The target is the SpoIIAA-like protein of Geothermobacter hydrogeniphilus.

Target sequence: MDLWFDEKNNIAYIVLTGTLNKDIVLEALESTINCDKYKNGMCRLWDLRNADFSELKSEDIMSIATKSCKLSSTVSEVNVAIVVKDDLDYGLSRMFQSYTNRTSQNMVFRTIEEAEQWLMEVG

Starting nanobody, numbered sequentially along the chain: QVQLQESGGGLVQAGGSLRLSCAASERISNSYAVGWFRQGPGKEREFAAAIMFIYDRTYYADSVKGRFTISRDNDKNTVYLQMNSLKPDDTAVYYCAADSLRYGTVESIRSLSGYWGQGTQVTVSS

Modelled complex:
């Protein structure tokens, strides 16, 4: 996992590679929001273009959505960009999007540039 | 353990160009940034330019923006600073520095504290 913070643009960047499971995703979220460089109200960009979603099932996606909401309840609700490469990964990411509350938005993109542009416009 | 070596400094007339090189002794992780810093006569060391290796993002001080271009050659473990339209005020010792940005901020590229080179002199005559 790579994790860094852009204070000027108010974005935390999370890069995951390799085979994902729900524990890896939730641990990454927890590490991000508990990092001393994470300022309350920072949007989050997940770069998953080199991650492997093959072990994630629908029940895992629901569990990630539920538990991520609980974990992030200690910080402000923010917009989240998810960047993926494959059509299957895009579909699973849209499923995650549908399970989350709409007071902030989770959006799925194919490029980092599109994700960053969206976060800066809405954010 | 990582050693940085600057080269390409020298004397040039105003309006001229130079290209500085910063060669690393080994491959630098994508979590790193490499920056160029300069110290002019009687001045404090200041940020000039940096490249963040992930996404190849570049950053410039206002005083050099549009005139300097930072780039890298990953195969040669080398970062370059192309300096165009040089002015006498650009006269300085130029240092390269490298530091990891993992768990850090983008803003810290302006004050890297990791590995430093020994410096190369650039002198711009009028």
């Amino acid at each position: 996992m790579d994790l860094w913070f852009d204070e000027k643009n108010n974005i935390a960047y999370i890069v995951l590679t390799g085979t994902l499971n729900k524990d890896i995703v939730l641990e990454a979220l927890e590490s991000t929001i508990n990092c001393d460089k994470y300022k309350n109200g920072m949007c989050r960009l997940w770069d998953l273009r080199n991650a492997d979603f093959s072990e994630l099932k629908s029940e895992d996606i629901m569990s990630i959505a539920t538990k991520s909401c609980k974990l992030s309840s200690t910080v402000s609700e923010v917009n989240v960009a998810i960047v993926v490469k494959d059509d299957l990964d895009y579909g699973l990411s849209r499923m995650f999007q549908s399970y989350t509350n709409r007071t902030s938005q989770n959006m799925v993109f194919r490029t980092i540039e599109e994700a960053e542009q969206w976060l800066m416009e809405v954010g | 353990q990582v050693q940085l070596q600057e080269s390409g400094g020298g004397l040039v007339q105003a309006g001229g160009s130079l290209r500085l090189s910063c060669a690393a002794s080994e491959r630098i992780s994508n979590s790193y940034a490499v920056g160029w810093f300069r110290q002019g006569p009687g001045k404090e060391r200041e940020f000039a330019a940096a490249i963040m290796f992930i996404y190849d993002r570049t950053y410039y001080a206002d005083s050099v923006k549009g005139r300097f271009t930072i780039s890298r050659d990953n195969d040669k473990n080398t970062v370059y600073l192309q300096m165009n339209s040089l002015k006498p005020d650009d006269t300085a010792v130029y240092y390269c520095a490298a530091d990891s940005l993992r768990y850090g901020t983008v803003e810290s590229i302006r004050s890297l504290s990791g590995y430093w080179g020994q410096g190369t002199q650039v002198t711009v005559s009028s």

All structures and binding effects here are computed predictions, not experimental measurements.

What happens when the nanobody takes the swaps Ser31Thr/Arg110Glu? The candidate ranks far worse than the starting design, which remains the reference, the best design so far. Ser31 in CDR1 only grazes the target's Asp2, and Arg110 in CDR3 has no lasting contact, yet the candidate cannot be placed reliably on the target. Such sparse contacts do not explain the loss.

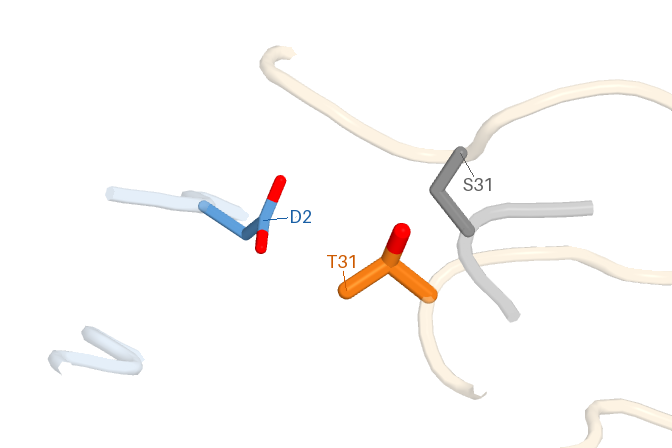
Ser31Thr near the target's Asp2, with the old side chain gray, the new one orange and target residues blue. These views use one predicted model apiece and draw its polar contacts as dashes; the text counts only contacts that most of the models share.

How does Ile54Val/Arg102Tyr compare? It ranks far worse, with no dependable binding geometry. In the reference, Ile54 in CDR2 rests against the target's Trp4 and Val15, while Arg102 in CDR3 forms a salt bridge with Asp2. Valine shortens a hydrophobic side chain and tyrosine removes a positive charge, so either could be responsible.

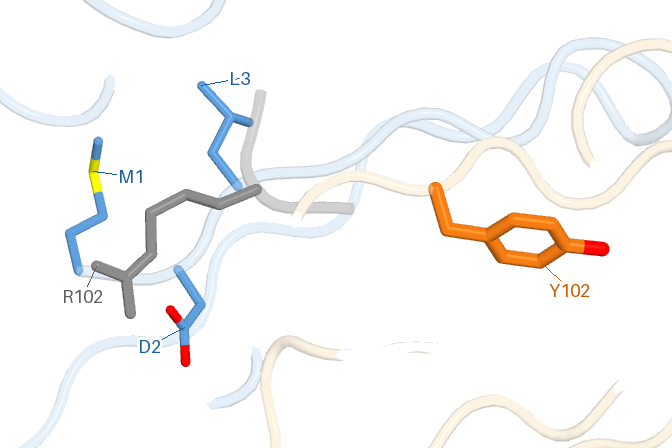
Arg102Tyr laid onto the reference pose, with the target's Met1, Asp2 and Leu3.

What does Arg57His/Glu107Tyr do? This pair also ranks far worse, and its position on the target is uncertain. Arg57 in CDR2 normally forms a salt bridge with the target's Glu116, and Glu107 in CDR3 hydrogen-bonds to the backbone of Glu7 and Lys8. Histidine is short and mostly neutral, and tyrosine has no carboxylate, so both polar links are plausibly at risk.

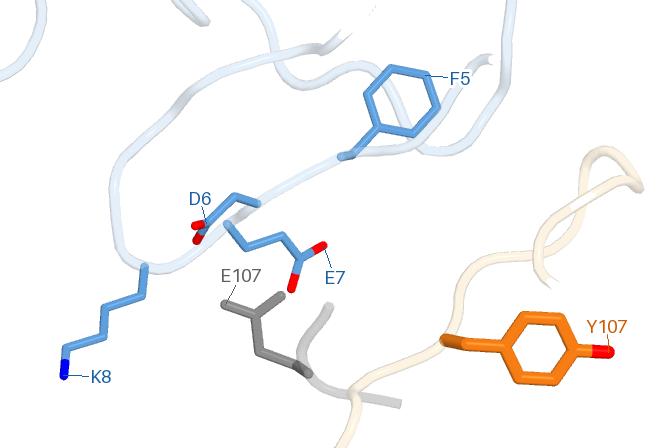
Glu107Tyr laid onto the reference pose, with the target's Phe5, Asp6, Glu7 and Lys8.

Where does Tyr55Trp/Tyr103Val land? Far below the reference, without a trustworthy pose. Tyr55 in CDR2 nestles among the target's Trp4, Tyr13 and Ile112 and hydrogen-bonds to Asp47, whereas tryptophan is larger and lacks the hydroxyl. Tyr103 in CDR3 lies against Met1 and Leu3 and pairs its backbone with Leu3, and valine offers less surface there. The two effects cannot be separated.

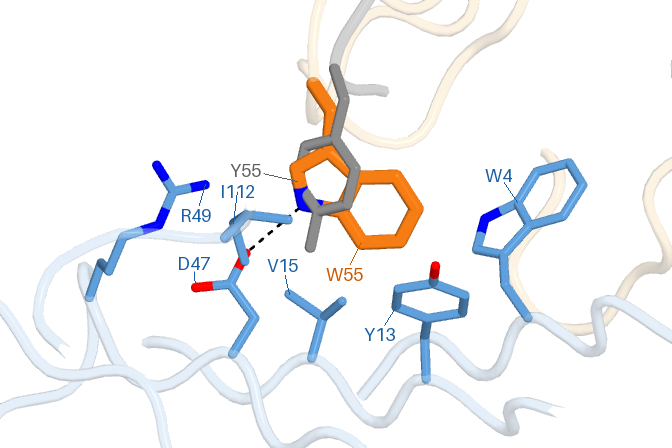
Tyr55Trp with the target's Trp4, Tyr13, Val15, Asp47, Arg49 and Ile112.

What about Gly104Trp on its own? It ranks far worse and yields no reliable complex. Gly104 in CDR3 makes a backbone hydrogen bond with Phe5, on a strand of the target. Tryptophan keeps the backbone atoms needed for that bond, so the bulky ring may instead disturb how the loop lies along the strand.

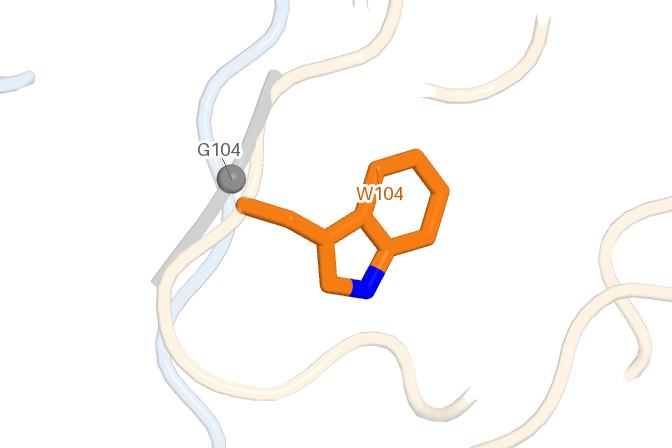
Gly104Trp, with no target residue near enough to be drawn.

How does the single swap Glu107Asn fare? It ranks worse. The nanobody's Glu107 sits close to the target's acidic Asp6 and Glu7, and asparagine removes that like-charge pairing. But it also loses the hydrogen bonds to the backbone of Glu7 and Lys8, keeping only a faint touch on Glu7. Those bonds seem to be worth more than the repulsion costs.

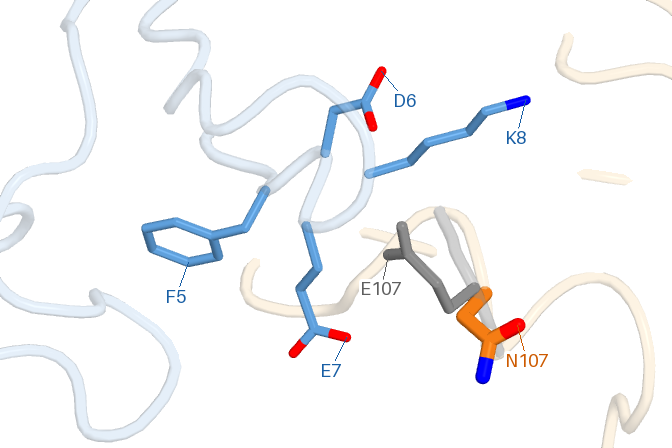
Glu107Asn with the target's Phe5, Asp6, Glu7 and Lys8.

What comes of Gly104Arg? The candidate ranks better and becomes the reference. The backbone hydrogen bond to the target's Phe5 persists, and the arginine side chain adds no steady contact, so the gain has no direct explanation. A flexible side chain may fit where tryptophan does not, and its positive charge may suit this acidic stretch of the target.

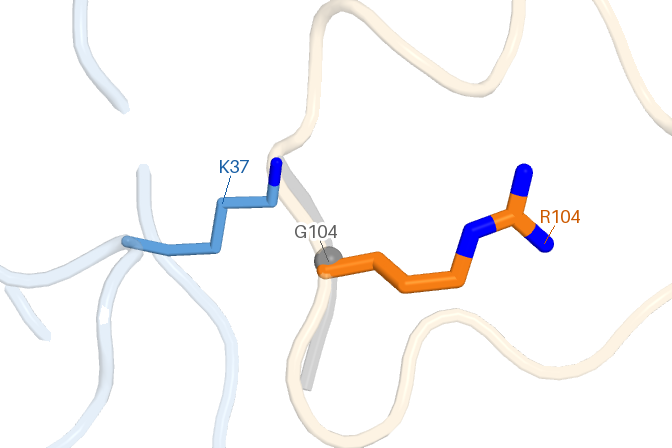
Gly104Arg with the target's Lys37.

With Arg104 carried forward, what does Arg102Tyr do alone? It ranks far worse. In this reference, Arg102 hydrogen-bonds to the backbone of the target's Met1 as well as forming the salt bridge with Asp2. Tyrosine merely leans against Asp2, and a neutral ring appears to be a poor substitute for those polar bonds. This swap may also account for the earlier loss with Ile54Val/Arg102Tyr.

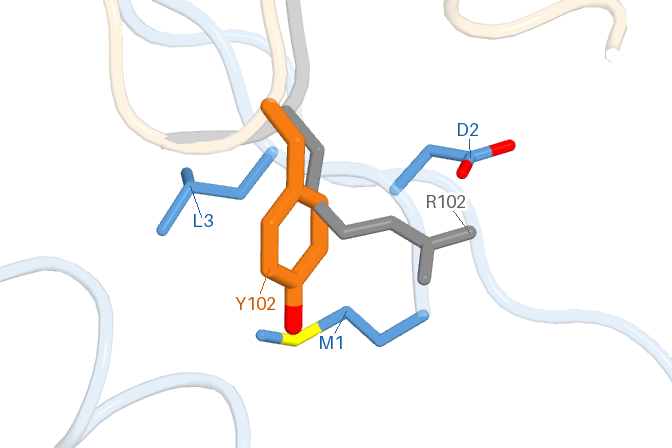
Arg102Tyr with the target's Met1, Asp2 and Leu3.

How do Tyr55Val/Arg102His perform together? They rank far worse, leaving the binding mode unresolved. Valine at 55 cannot hydrogen-bond to the target's Asp47 and has less surface for Trp4, Tyr13 and Ile112. Histidine at 102 lacks the reach and steady charge that arginine brings to Met1 and Asp2. Either change could cause the drop.

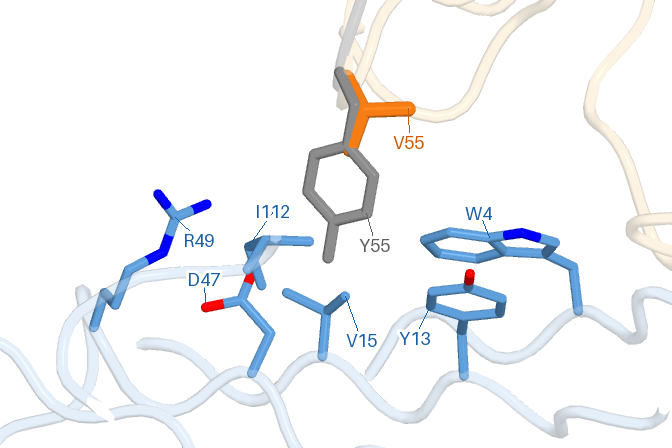
Tyr55Val laid onto the reference pose, with the target's Trp4, Tyr13, Val15, Asp47, Arg49 and Ile112.

And Tyr55Lys by itself? The ranking is far worse, and no convincing pose emerges. Lysine could in principle pair with the target's Asp47, but it gives up the flat ring that lies among Trp4, Tyr13 and Ile112. This site seems to favor tyrosine's particular combination of a hydrophobic ring and a polar tip.

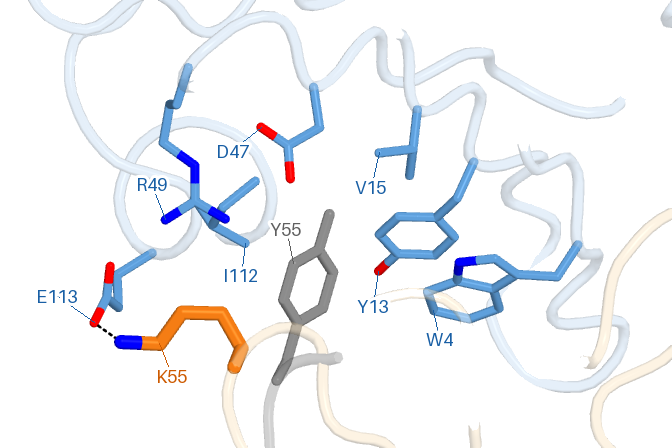
Tyr55Lys with the target's Trp4, Tyr13, Val15, Asp47, Arg49, Ile112 and Glu113.

What is the effect of Leu101Lys? This candidate ranks far worse and cannot be positioned with confidence. Leu101 in CDR3 only brushes the target's Leu3 and Trp4, too little to explain the result. It may help hold the loop in shape, a role that a charged lysine would fill poorly.

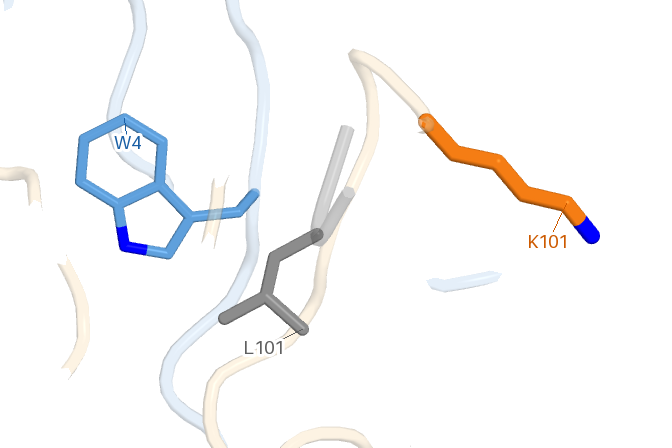
Leu101Lys laid onto the reference pose, with the target's Trp4.

Turning to CDR1, how does Asn30Ser/Ser31Asn rank? About level with the reference, so it is not carried forward. Position 30 has no persistent target contact with either residue. Asn31 lies against the target's Asp2 and hydrogen-bonds to it, where serine only grazes it. An added hydrogen bond need not improve predicted binding, perhaps because it only replaces bonds to water.

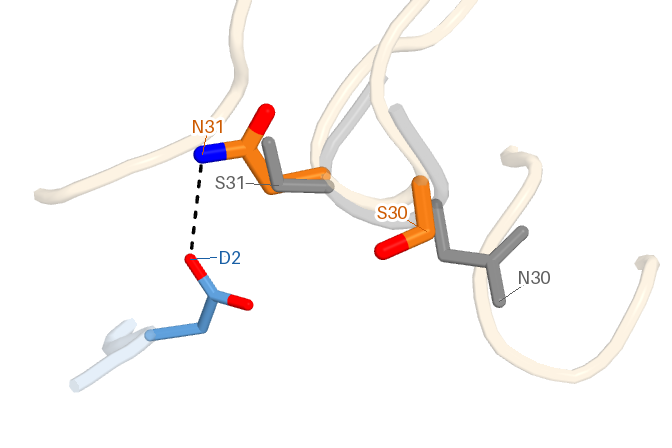
Asn30Ser/Ser31Asn with the target's Asp2.

What follows from Arg102Phe? It ranks far worse. Like tyrosine, phenylalanine rests against the target's Asp2 but forms neither the salt bridge nor the hydrogen bond to the Met1 backbone. Rings with and without a hydroxyl both fall short, which points to arginine's charge and hydrogen-bond donors as the features that matter.

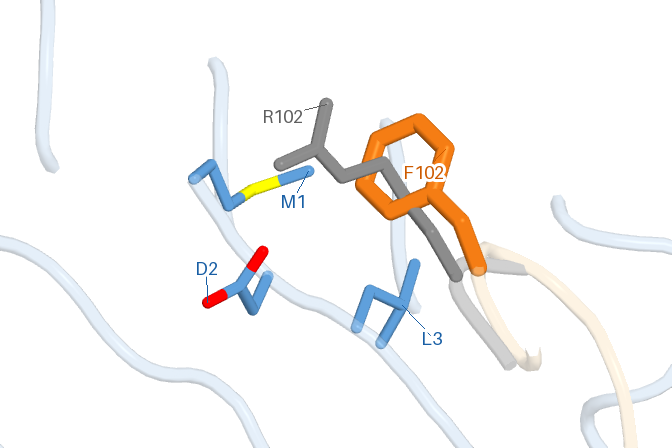
Arg102Phe with the target's Met1, Asp2 and Leu3.

How does the design respond to Val106Gly? It ranks far worse, with no settled placement on the target. Val106 in CDR3 pairs its backbone with the target's Phe5 and sets its side chain against Asp6. Valine favors an extended strand, whereas glycine is very flexible, so the swap probably loosens the backbone pairing as well as removing the side-chain contact.

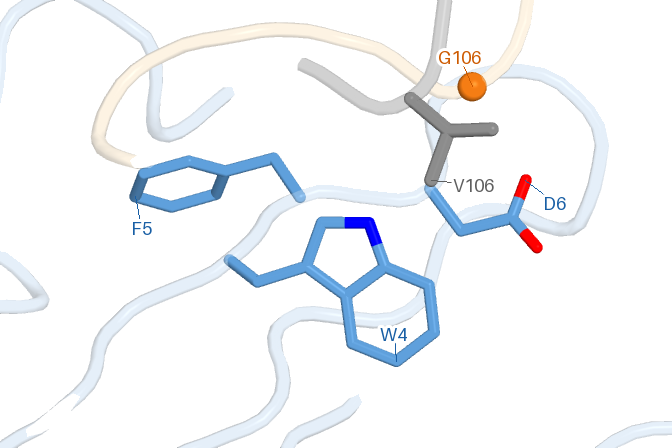
Val106Gly with the target's Trp4, Phe5 and Asp6.

What do Ile54His/Tyr103His bring? The pair ranks better and becomes the reference, with Arg104 retained. His54 keeps isoleucine's contacts with the target's Trp4 and Val15 and adds a hydrogen bond to Asp2. His103 lets go of Met1 but still rests against Leu3 and pairs with its backbone. The new bond from His54 is a plausible source of the gain, though neither swap is tested alone.

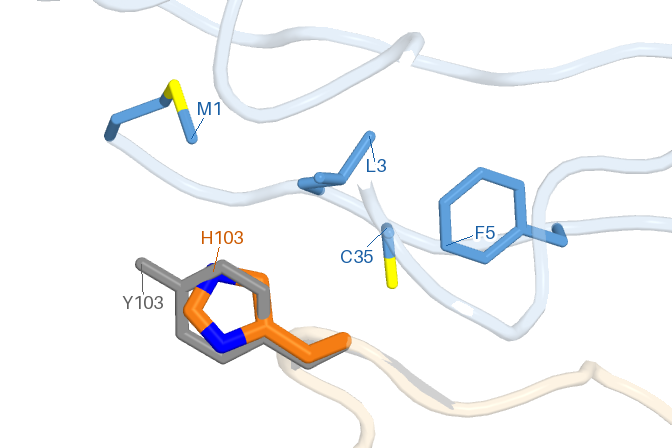
Tyr103His with the target's Met1, Leu3, Phe5 and Cys35.

With both histidines in place, how does Tyr55Lys rank? Far worse, as before, and again without a credible pose. In this reference, Tyr55 still contacts the target's Trp4, Tyr13 and Ile112 and hydrogen-bonds to Asp47. The same result in two backgrounds strengthens the inference that a positive charge cannot stand in for this ring.

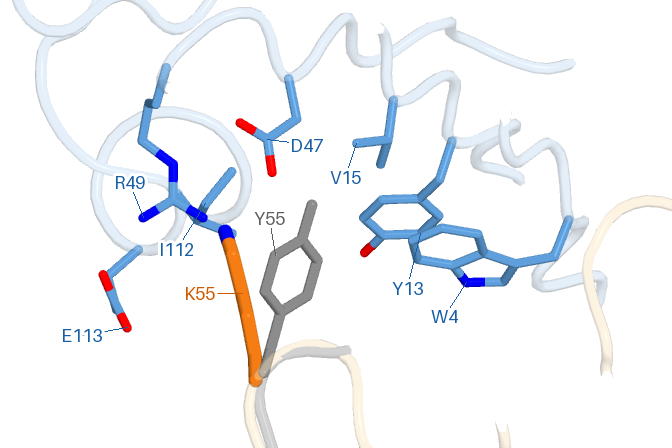
Tyr55Lys laid onto the reference pose, with the target's Trp4, Tyr13, Val15, Asp47, Arg49, Ile112 and Glu113.

What does Arg104Tyr change? The candidate ranks far worse. Tyrosine keeps the backbone hydrogen bond with the target's Phe5 and even gains a contact with Trp4. However, the nanobody's Arg102 loses its salt bridge with Asp2 and its hydrogen bond to Met1. The ring may shift the loop, gaining a local contact at the expense of more valuable ones nearby.

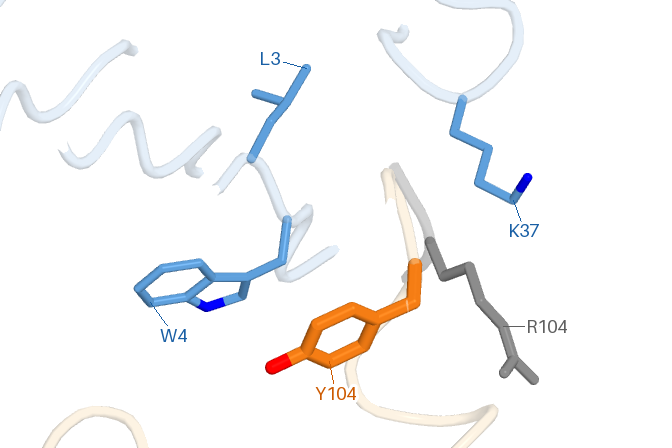
Arg104Tyr with the target's Leu3, Trp4 and Lys37.

The best design overall carries Ile54His/Tyr103His/Gly104Arg. It ranks far better than the start, and its interface is predicted with confidence.

Final sequence: QVQLQESGGGLVQAGGSLRLSCAASERISNSYAVGWFRQGPGKEREFAAAIMFHYDRTYYADSVKGRFTISRDNDKNTVYLQMNSLKPDDTAVYYCAADSLRHRTVESIRSLSGYWGQGTQVTVSS

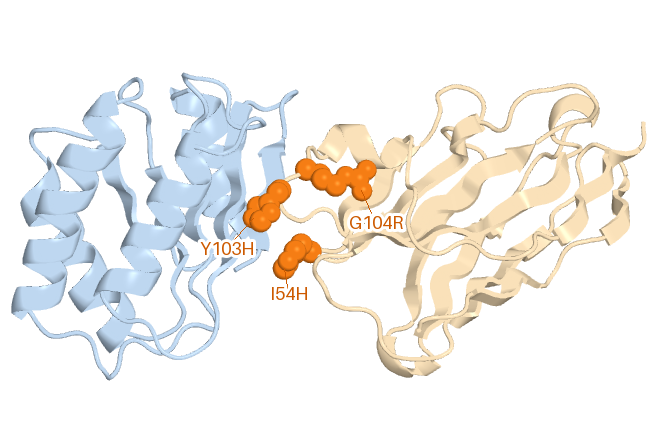
The whole final complex, with the target pale blue, the nanobody pale orange and side chains that differ from the start as orange spheres.

The predictions favor a binder whose CDR3 runs along the target's N-terminal strand, pairing the backbone of position 103 with Leu3 and that of positions 104 and 106 with Phe5. Histidine or tyrosine serves at 103, flexible arginine is preferred at 104, and valine suits 106, while Thr105 lies against the target's Glu7 and Lys37. Polar side chains secure the ends of this stretch: Arg102 engages Met1 and Asp2, and Glu107 reaches the backbone of Glu7 and Lys8 despite the nearby negative charge.

In CDR2, the predictions favor covering the target's Trp4 with Met52, His54 and Tyr55. Histidine at 54 combines that packing with a hydrogen bond to Asp2, and tyrosine at 55 combines contacts to Tyr13 and Ile112 with a hydrogen bond to Asp47. Arg57 adds a salt bridge to Glu116, although its worth is never tested alone.

The swaps predicted to weaken binding, and so best avoided, are aromatic rings at 102 or 104, lysine at 55 or 101, glycine at 106 and asparagine at 107. A new contact counts for little here if it comes at the cost of the polar bonds that anchor the loop.